The target was an SRPBCC domain-containing protein from Arthrobacter.

Target sequence: MGNISETLYRTLIACPSERVWAELTATGVPRPWMWDSTLSGPLSEGSTYTMAYDGEDLISGTVLAVEQPVRLALTFNPQWNGTVATESPGVLEYTLEHAGEGCELTVRITGLYGASAISVDHDTPGIYAGLKAMLESFPVA

Starting nanobody, numbered sequentially along the chain: QLQLVESGGGLVQAGGSMRLSCAASRNIANYVVGWHRQAPGKQRELVAKIMYDITDYADSVKGRFTISRDNTKNTVYLQMNSLKVEDTAVYYCAALDARTVETYWGQGTQVTVSS

Predicted complex (target, then binder):
């Protein structure tokens, strides 16, 4: 029986792909669109990463692919509560394509099950709507 | 609810300087903060914004205005130098919380540049 096996979210951001990439890969700062989490790690293929809030890992994993500024693929291990922390990790993939003067971002999260899959499917639209709003905010005339 | 309060406006002669302050009721270090202005009969326009440590400016104020912030005081500043009569406007502070996609606005402060 196929439950939620994939979360797919696509949005157009009025911002060049390099700028979108820089925000997706920003380390060492609390990222407001990603629940104030701080991304840590060298973000090179095979390395580990964490997304942490207030010293507590929310997500961890390894870097599967880095094709700047087109594609980033990470394993994705939810840690934000005891239930999700016992569930198998999935894969988070960002793909960025030029779209006029902007960028089409595709967010694909696969391989999650149970509480992880439900939470991610529910929360993903809001997270990346926040990213879009941040990058498009207060446009300079 | 986040509250933003602008201060520092007033009357200044052309060529002068003025600093505006936007005091936030809580920490806004991770917000996108913009200074906007609205001159009589014109639409509100962004003059400067700050996101993390990245700043951006309208062409009309580049080299004259500087946005900065002091997160220990929950305050964002707009330093305005070499003021022109055309800079006369009500200046508004706005902050976007990207977690909730909510934008908050201050009440505005009047800047009047006399020749």
């Amino acid at each position: 029986m196929g439950n939620i096996s994939e979360t797919l979210y696509r949005t157009l951001i009025a911002c060049p792909s390099e700028r979108v990439w820089a925000e997706l890969t920003a380390t060492g700062v609390p990222r407001p669109w990603m629940w104030d989490s701080t991304l840590s790690g060298p973000l090179s293929e095979g390395s580990t990463y964490t997304m942490a809030y207030d010293g507590e890992d929310l997500i961890s994993g390894t870097v599967l692919a880095v094709e700047q500024p087109v594609r980033l693929a990470l394993t994705f291990n939810p840690q934000w509560n005891g239930t999700v922390a016992t569930e198998s990790p999935g894969v988070l993939e960002y793909t960025l394509e030029h779209a006029g003067e902007g960028c089409e971002l595709t967010v694909r999260i696969t391989g999650l099950y149970g509480a992880s899959a439900i939470s991610v499917d529910h929360d993903t639209p809001g997270i990346y709507a926040g990213l879009k709003a941040m990058l498009e905010s207060f446009p300079v005339a | 609810q986040l509250q933003l309060v602008e201060s520092g406006g007033g009357l200044v002669q052309a060529g002068g300087s003025m600093r505006l302050s936007c005091a936030a009721s809580r920490n806004i270090a991770n917000y996108v903060v913009g200074w906007h202005r609205q001159a009589p009969g014109k639409q509100r326009e962004l003059v400067a914004k700050i996101m993390y440590d990245i700043t951006d400016y309208a062409d009309s104020v580049k080299g004259r205005f500087t946005i900065s912030r002091d997160n220990t005081k929950n305050t964002v500043y707009l330093q305005m130098n070499s003021l022109k009569v055309e800079d006369t406007a009500v200046y508004y502070c706005a902050a976007l919380d990207a977690r909730t996609v909510e934008t908050y606005w201050g009440q505005g402060t009047q800047v009047t540049v006399s020749s």

All structures and effects on binding were predicted computationally, not measured.

## Leucine at position 32

The first candidate, V32L, ranked far worse than the starting design, which remained the baseline. The binder's Val32, in CDR1, had rested against Met134 and Phe138 of the target, whereas the leucine variant could not be placed with confidence. Both side chains are hydrophobic, so the likely difficulty was leucine's extra length or different branching.

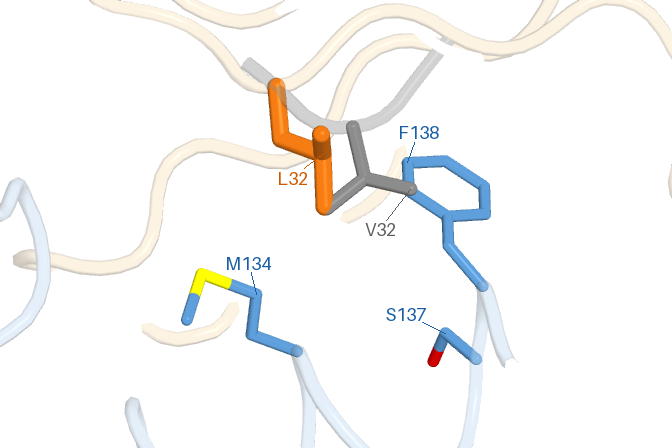
V32L, with the old side chain in gray, the new one in orange, and target residues Met134, Ser137 and Phe138 in blue. These views use one predicted model apiece and draw its polar contacts as dashes; some don't hold up in repeat predictions, and the text doesn't count them.

## Glutamate at position 56

D56E, in CDR2, ranked better and became the baseline. Asp56 had packed against the target's Val140, which the longer glutamate only grazed. The charge was unchanged, and the contacts did not explain the gain.

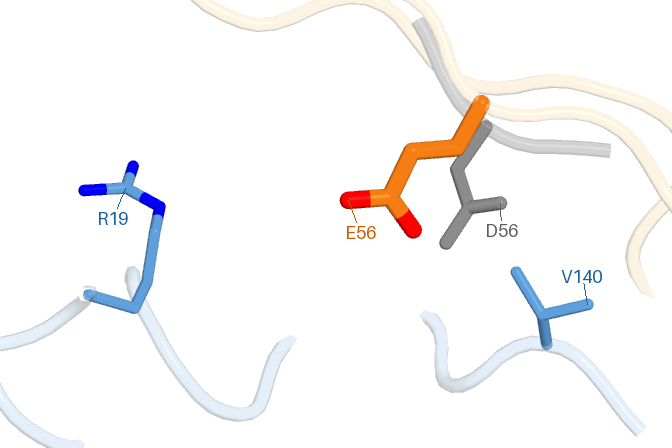
D56E with target residues Arg19 and Val140.

## Arginine at position 52

With Y52R, in CDR2, the ranking stayed about level, and the baseline was kept. Tyr52 had hydrogen-bonded to the target's Glu23 and lain against it, Val29, Pro32 and Met134. Arginine kept the Val29 contact, formed a salt bridge with Glu23 and donated a hydrogen bond to the backbone of Pro30, while the binder's Lys49 picked up a contact with the target's Phe138. These gains may have roughly offset the lost aromatic packing.

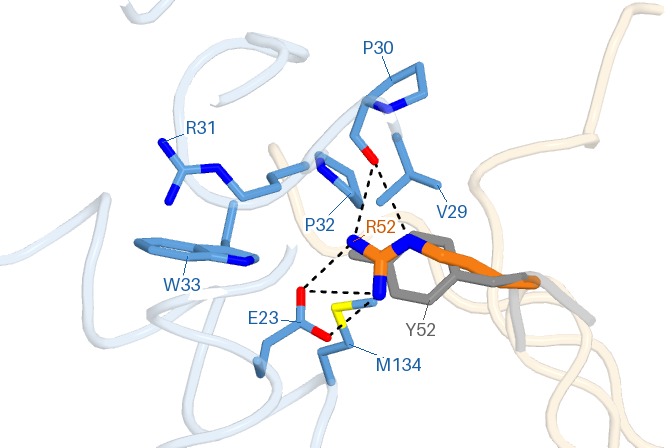
Y52R among target residues Glu23, Val29, Pro30, Pro32 and Met134.

## Valine at position 96

The CDR3 substitution L96V ranked far worse and was dropped. Leu96 had touched the target's Ala133, Met134 and Phe138, but no reliable binding arrangement emerged with valine. Being shorter and branched nearer the backbone, valine probably could not span this hydrophobic patch.

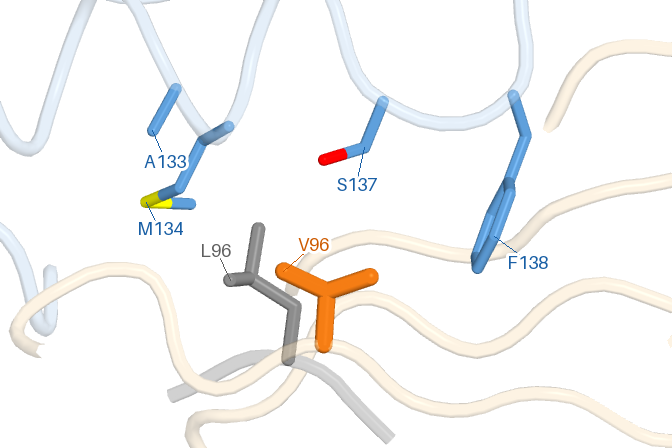
L96V beside target residues Ala133, Met134, Ser137 and Phe138.

## Leucine at position 51

M51L, in CDR2, gave a candidate that ranked far worse, so methionine stayed. Leucine still met the target's Met134, but the binder's neighboring Tyr52 lost its own contact with that residue. A branched side chain in place of a flexible, unbranched one may have disturbed their shared packing.

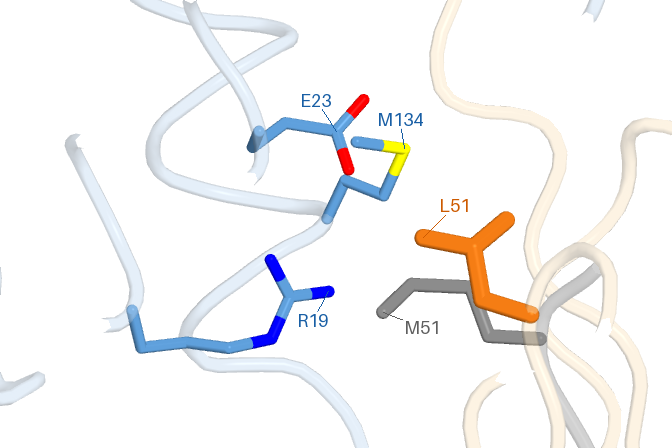
M51L with target residues Arg19, Glu23 and Met134.

## Positions 96 and 101

Together, L96V and V101I ranked far worse, and neither was kept. In the baseline, both binder residues touched the target's Ala133, and Leu96 also reached Met134 and Phe138. The candidate gave no dependable model of the complex. Since L96V alone had done the same, the result said little about isoleucine at 101.

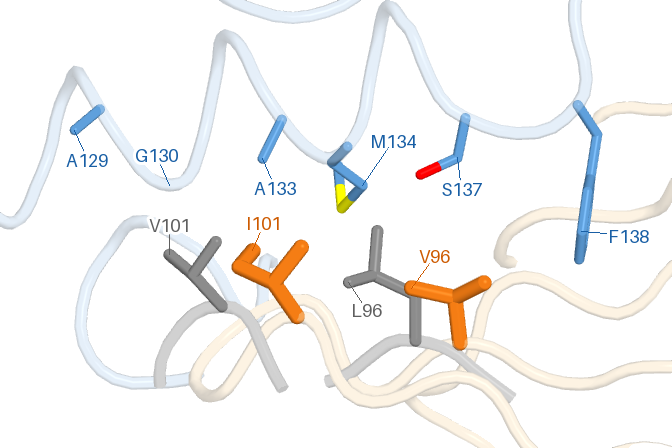
L96V and V101I near target residues Ala129, Gly130, Ala133, Met134 and Phe138.

## Threonine at position 30

N30T ranked better and joined D56E in the baseline. This CDR1 position lay against Pro30 and Pro32 of a target loop both before and after the change. Threonine's methyl group may have suited the nonpolar proline rings better than asparagine's amide, although no new contact confirmed this.

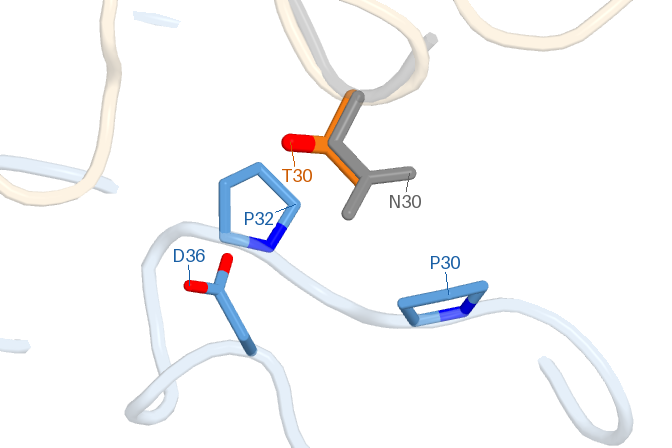
N30T with target residues Pro30, Pro32 and Asp36.

## Methionine at position 98

The A98M candidate ranked far worse and was set aside. Ala98, in CDR3, had nestled against the target's Pro32 and Met134, and with methionine the binder's placement became uncertain. The space apparently had room for a methyl group but not for a long side chain.

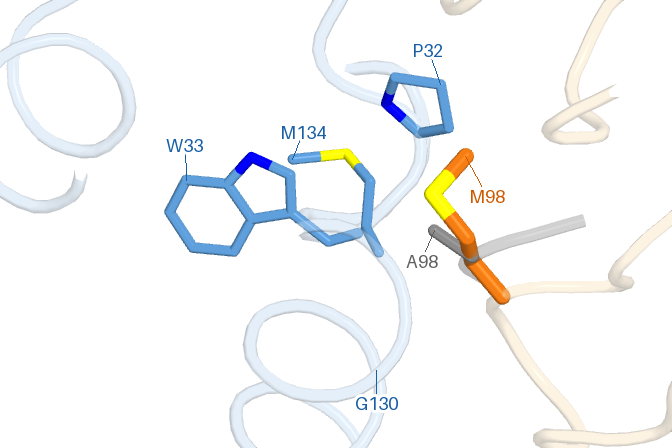
A98M with target residues Pro32, Trp33, Gly130 and Met134.

## Positions 52 and 100

Pairing Y52R with T100V produced a candidate that ranked better, and both substitutions were carried forward. Arg52 again traded some of tyrosine's packing for a salt bridge to the target's Glu23 and a hydrogen bond to the Pro30 backbone, while staying against Val29. Position 100, in CDR3, made no persistent target contact as either threonine or valine.

Y52R had been neutral on an earlier baseline, which suggested a role for Val100, perhaps through the shape of the loop. T100V was not tested alone, however, so the gain could be assigned only to the pair.

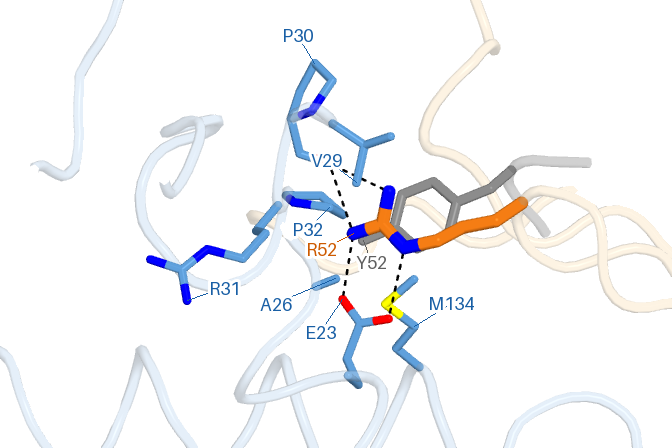
Y52R with target residues Glu23, Ala26, Val29, Pro30 and Met134.

## Positions 52 and 99

Combining the reversion R52Y with R99H ranked worse, so both arginines stayed. Tyr52 regained its broader packing, but its link to the target's Glu23 went from a salt bridge to a hydrogen bond. In CDR3, His99 still touched the target's Pro32 and replaced Arg99's salt bridge to Asp36 with packing and a hydrogen bond. Losing two charge pairs was a plausible cause, though their effects could not be separated.

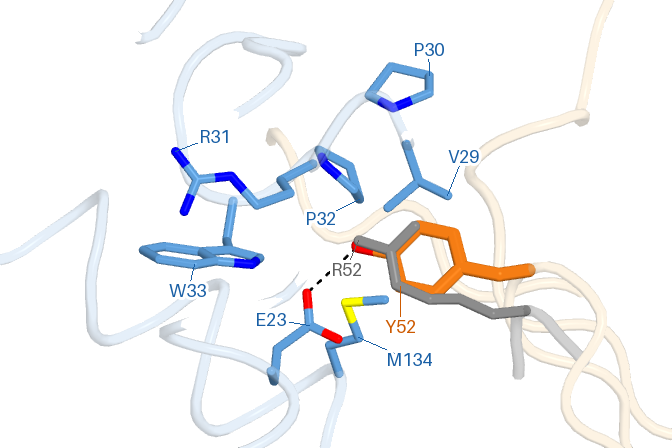
R52Y among target residues Glu23, Val29, Pro30, Pro32 and Met134.

## Isoleucine at position 101

On its own, V101I ranked better and entered the baseline. Valine had reached only the target's Ala133, whereas isoleucine also covered Ala129 and Gly130 on the same helix. These small residues probably left room for the extra carbon to add nonpolar contact. In the earlier pairing, L96V had likely masked any such benefit.

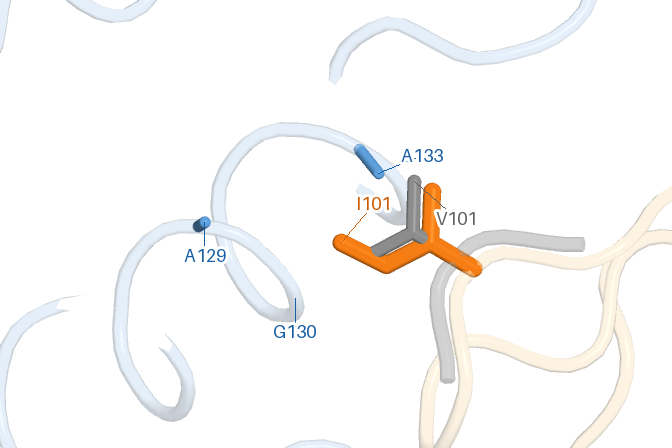
V101I beside target residues Ala129, Gly130 and Ala133.

## Positions 49 and 103

The candidate carrying K49L and T103Y ranked far worse and was discarded. Lys49, in CDR2, had hydrogen-bonded to the backbone of the target's Ser137 and leaned on Phe138. Leucine, whose side chain cannot make that bond, only brushed Ser137. Position 103, in CDR3, met Phe138 as either threonine or tyrosine.

Elsewhere, the binder's Leu46 lost contact with the target's Phe138 and Val140, as did its Met51 with Leu135. The missing hydrogen bond, the bulkier tyrosine or both may have shifted the fit.

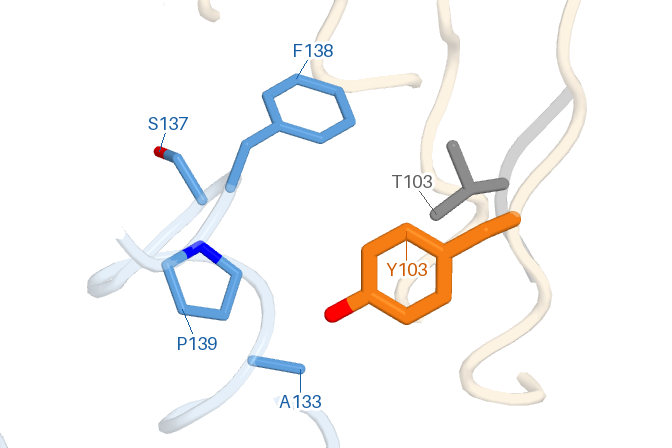
T103Y with target residues Ala133, Ser137, Phe138 and Pro139.

## Glutamate at position 51

M51E ranked worse, leaving the baseline unchanged. Methionine had lain against the target's Met134 and Leu135. Glutamate kept only the first of these and formed a salt bridge with Arg19, but it also sat near the target's negatively charged Glu23. Repulsion and reduced hydrophobic contact probably outweighed the new charge pair.

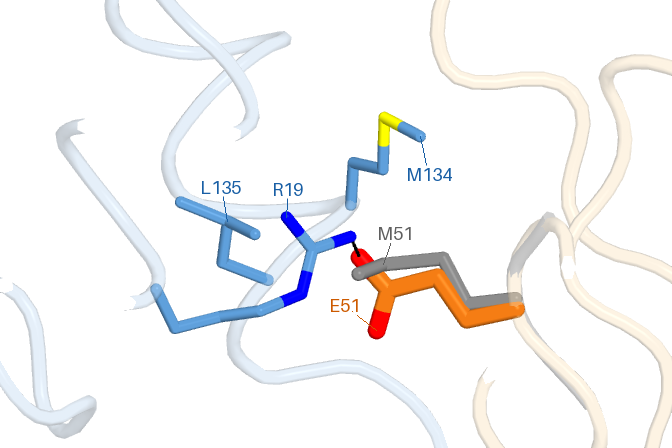
M51E with target residues Arg19, Met134 and Leu135.

## Arginine at position 30

With T30R the design ranked worse, and threonine was retained. Arginine stayed against the target's Pro32 and reached Asp36 for a salt bridge, but it left Pro30. The binder's Ala98 and Arg99 both lost contact with Pro32, although Arg99 gained one with the target's Trp35. Since Arg99 already paired with Asp36, a second bridge may have been poor compensation for looser packing around the prolines.

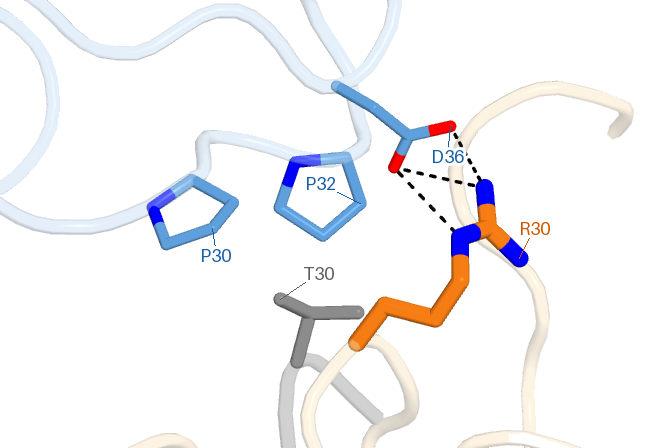
T30R near target residues Pro30, Pro32 and Asp36.

## Positions 49 and 58

Two CDR2 substitutions, K49E and A58V, together ranked far worse and were not adopted. Glu49 touched the target's Ser137 and Phe138 and hydrogen-bonded to the serine, but lysine's bond to the backbone was gone. Position 58 went from skimming the target's Val140 to skimming Phe138.

The binder's Glu56 gained a contact with Phe138, while its His36, Leu46 and Ile54 parted from the target's Phe138, Val140 and Arg19, respectively. Charge reversal at 49 may have rearranged this region, but a contribution from Val58 could not be excluded.

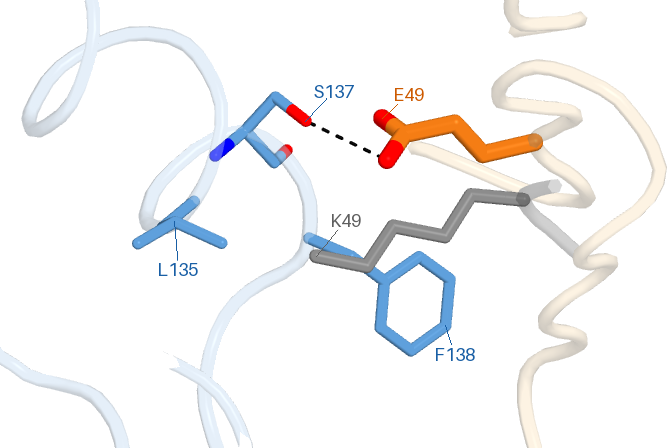
K49E with target residues Leu135, Ser137 and Phe138.

## The resulting design

The best design carried N30T, Y52R, D56E, T100V and V101I. It ranked far better than the start, and its interface was predicted with confidence.

Final sequence: QLQLVESGGGLVQAGGSMRLSCAASRNIATYVVGWHRQAPGKQRELVAKIMRDITEYADSVKGRFTISRDNTKNTVYLQMNSLKVEDTAVYYCAALDARVIETYWGQGTQVTVSS

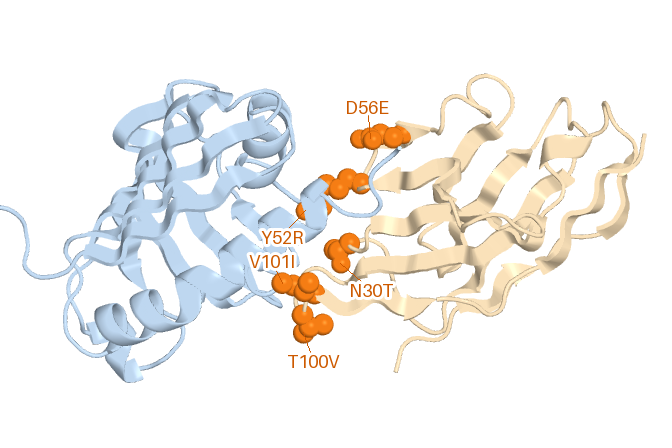
The final complex, with the target in pale blue, the binder in pale orange and the side chains that differ from the start as orange spheres.

The predictions favored a closely fitted, largely nonpolar surface around the target's Met134 and Phe138. On the binder, this meant valine at 32, flexible methionine at 51, leucine at 96 and small alanine at 98, with His36, Leu46, Ala94 and Thr103 also surrounding Phe138. Extra bulk helped at 101, where isoleucine covered more of the target helix, and compact threonine at 30 was preferred beside the prolines.

Around that core, the favored binder had Lys49 bonded to the target's Ser137 backbone and arginines at 52 and 99 paired with Glu23 and Asp36, although the support for these came from paired substitutions. Glu56, and Val100 together with Arg52, were favored without a clear explanation in their own contacts. The predictions argued against resizing or rebranching the core side chains, even conservatively, and against adding salt bridges at 30 or 51 at the expense of nonpolar packing.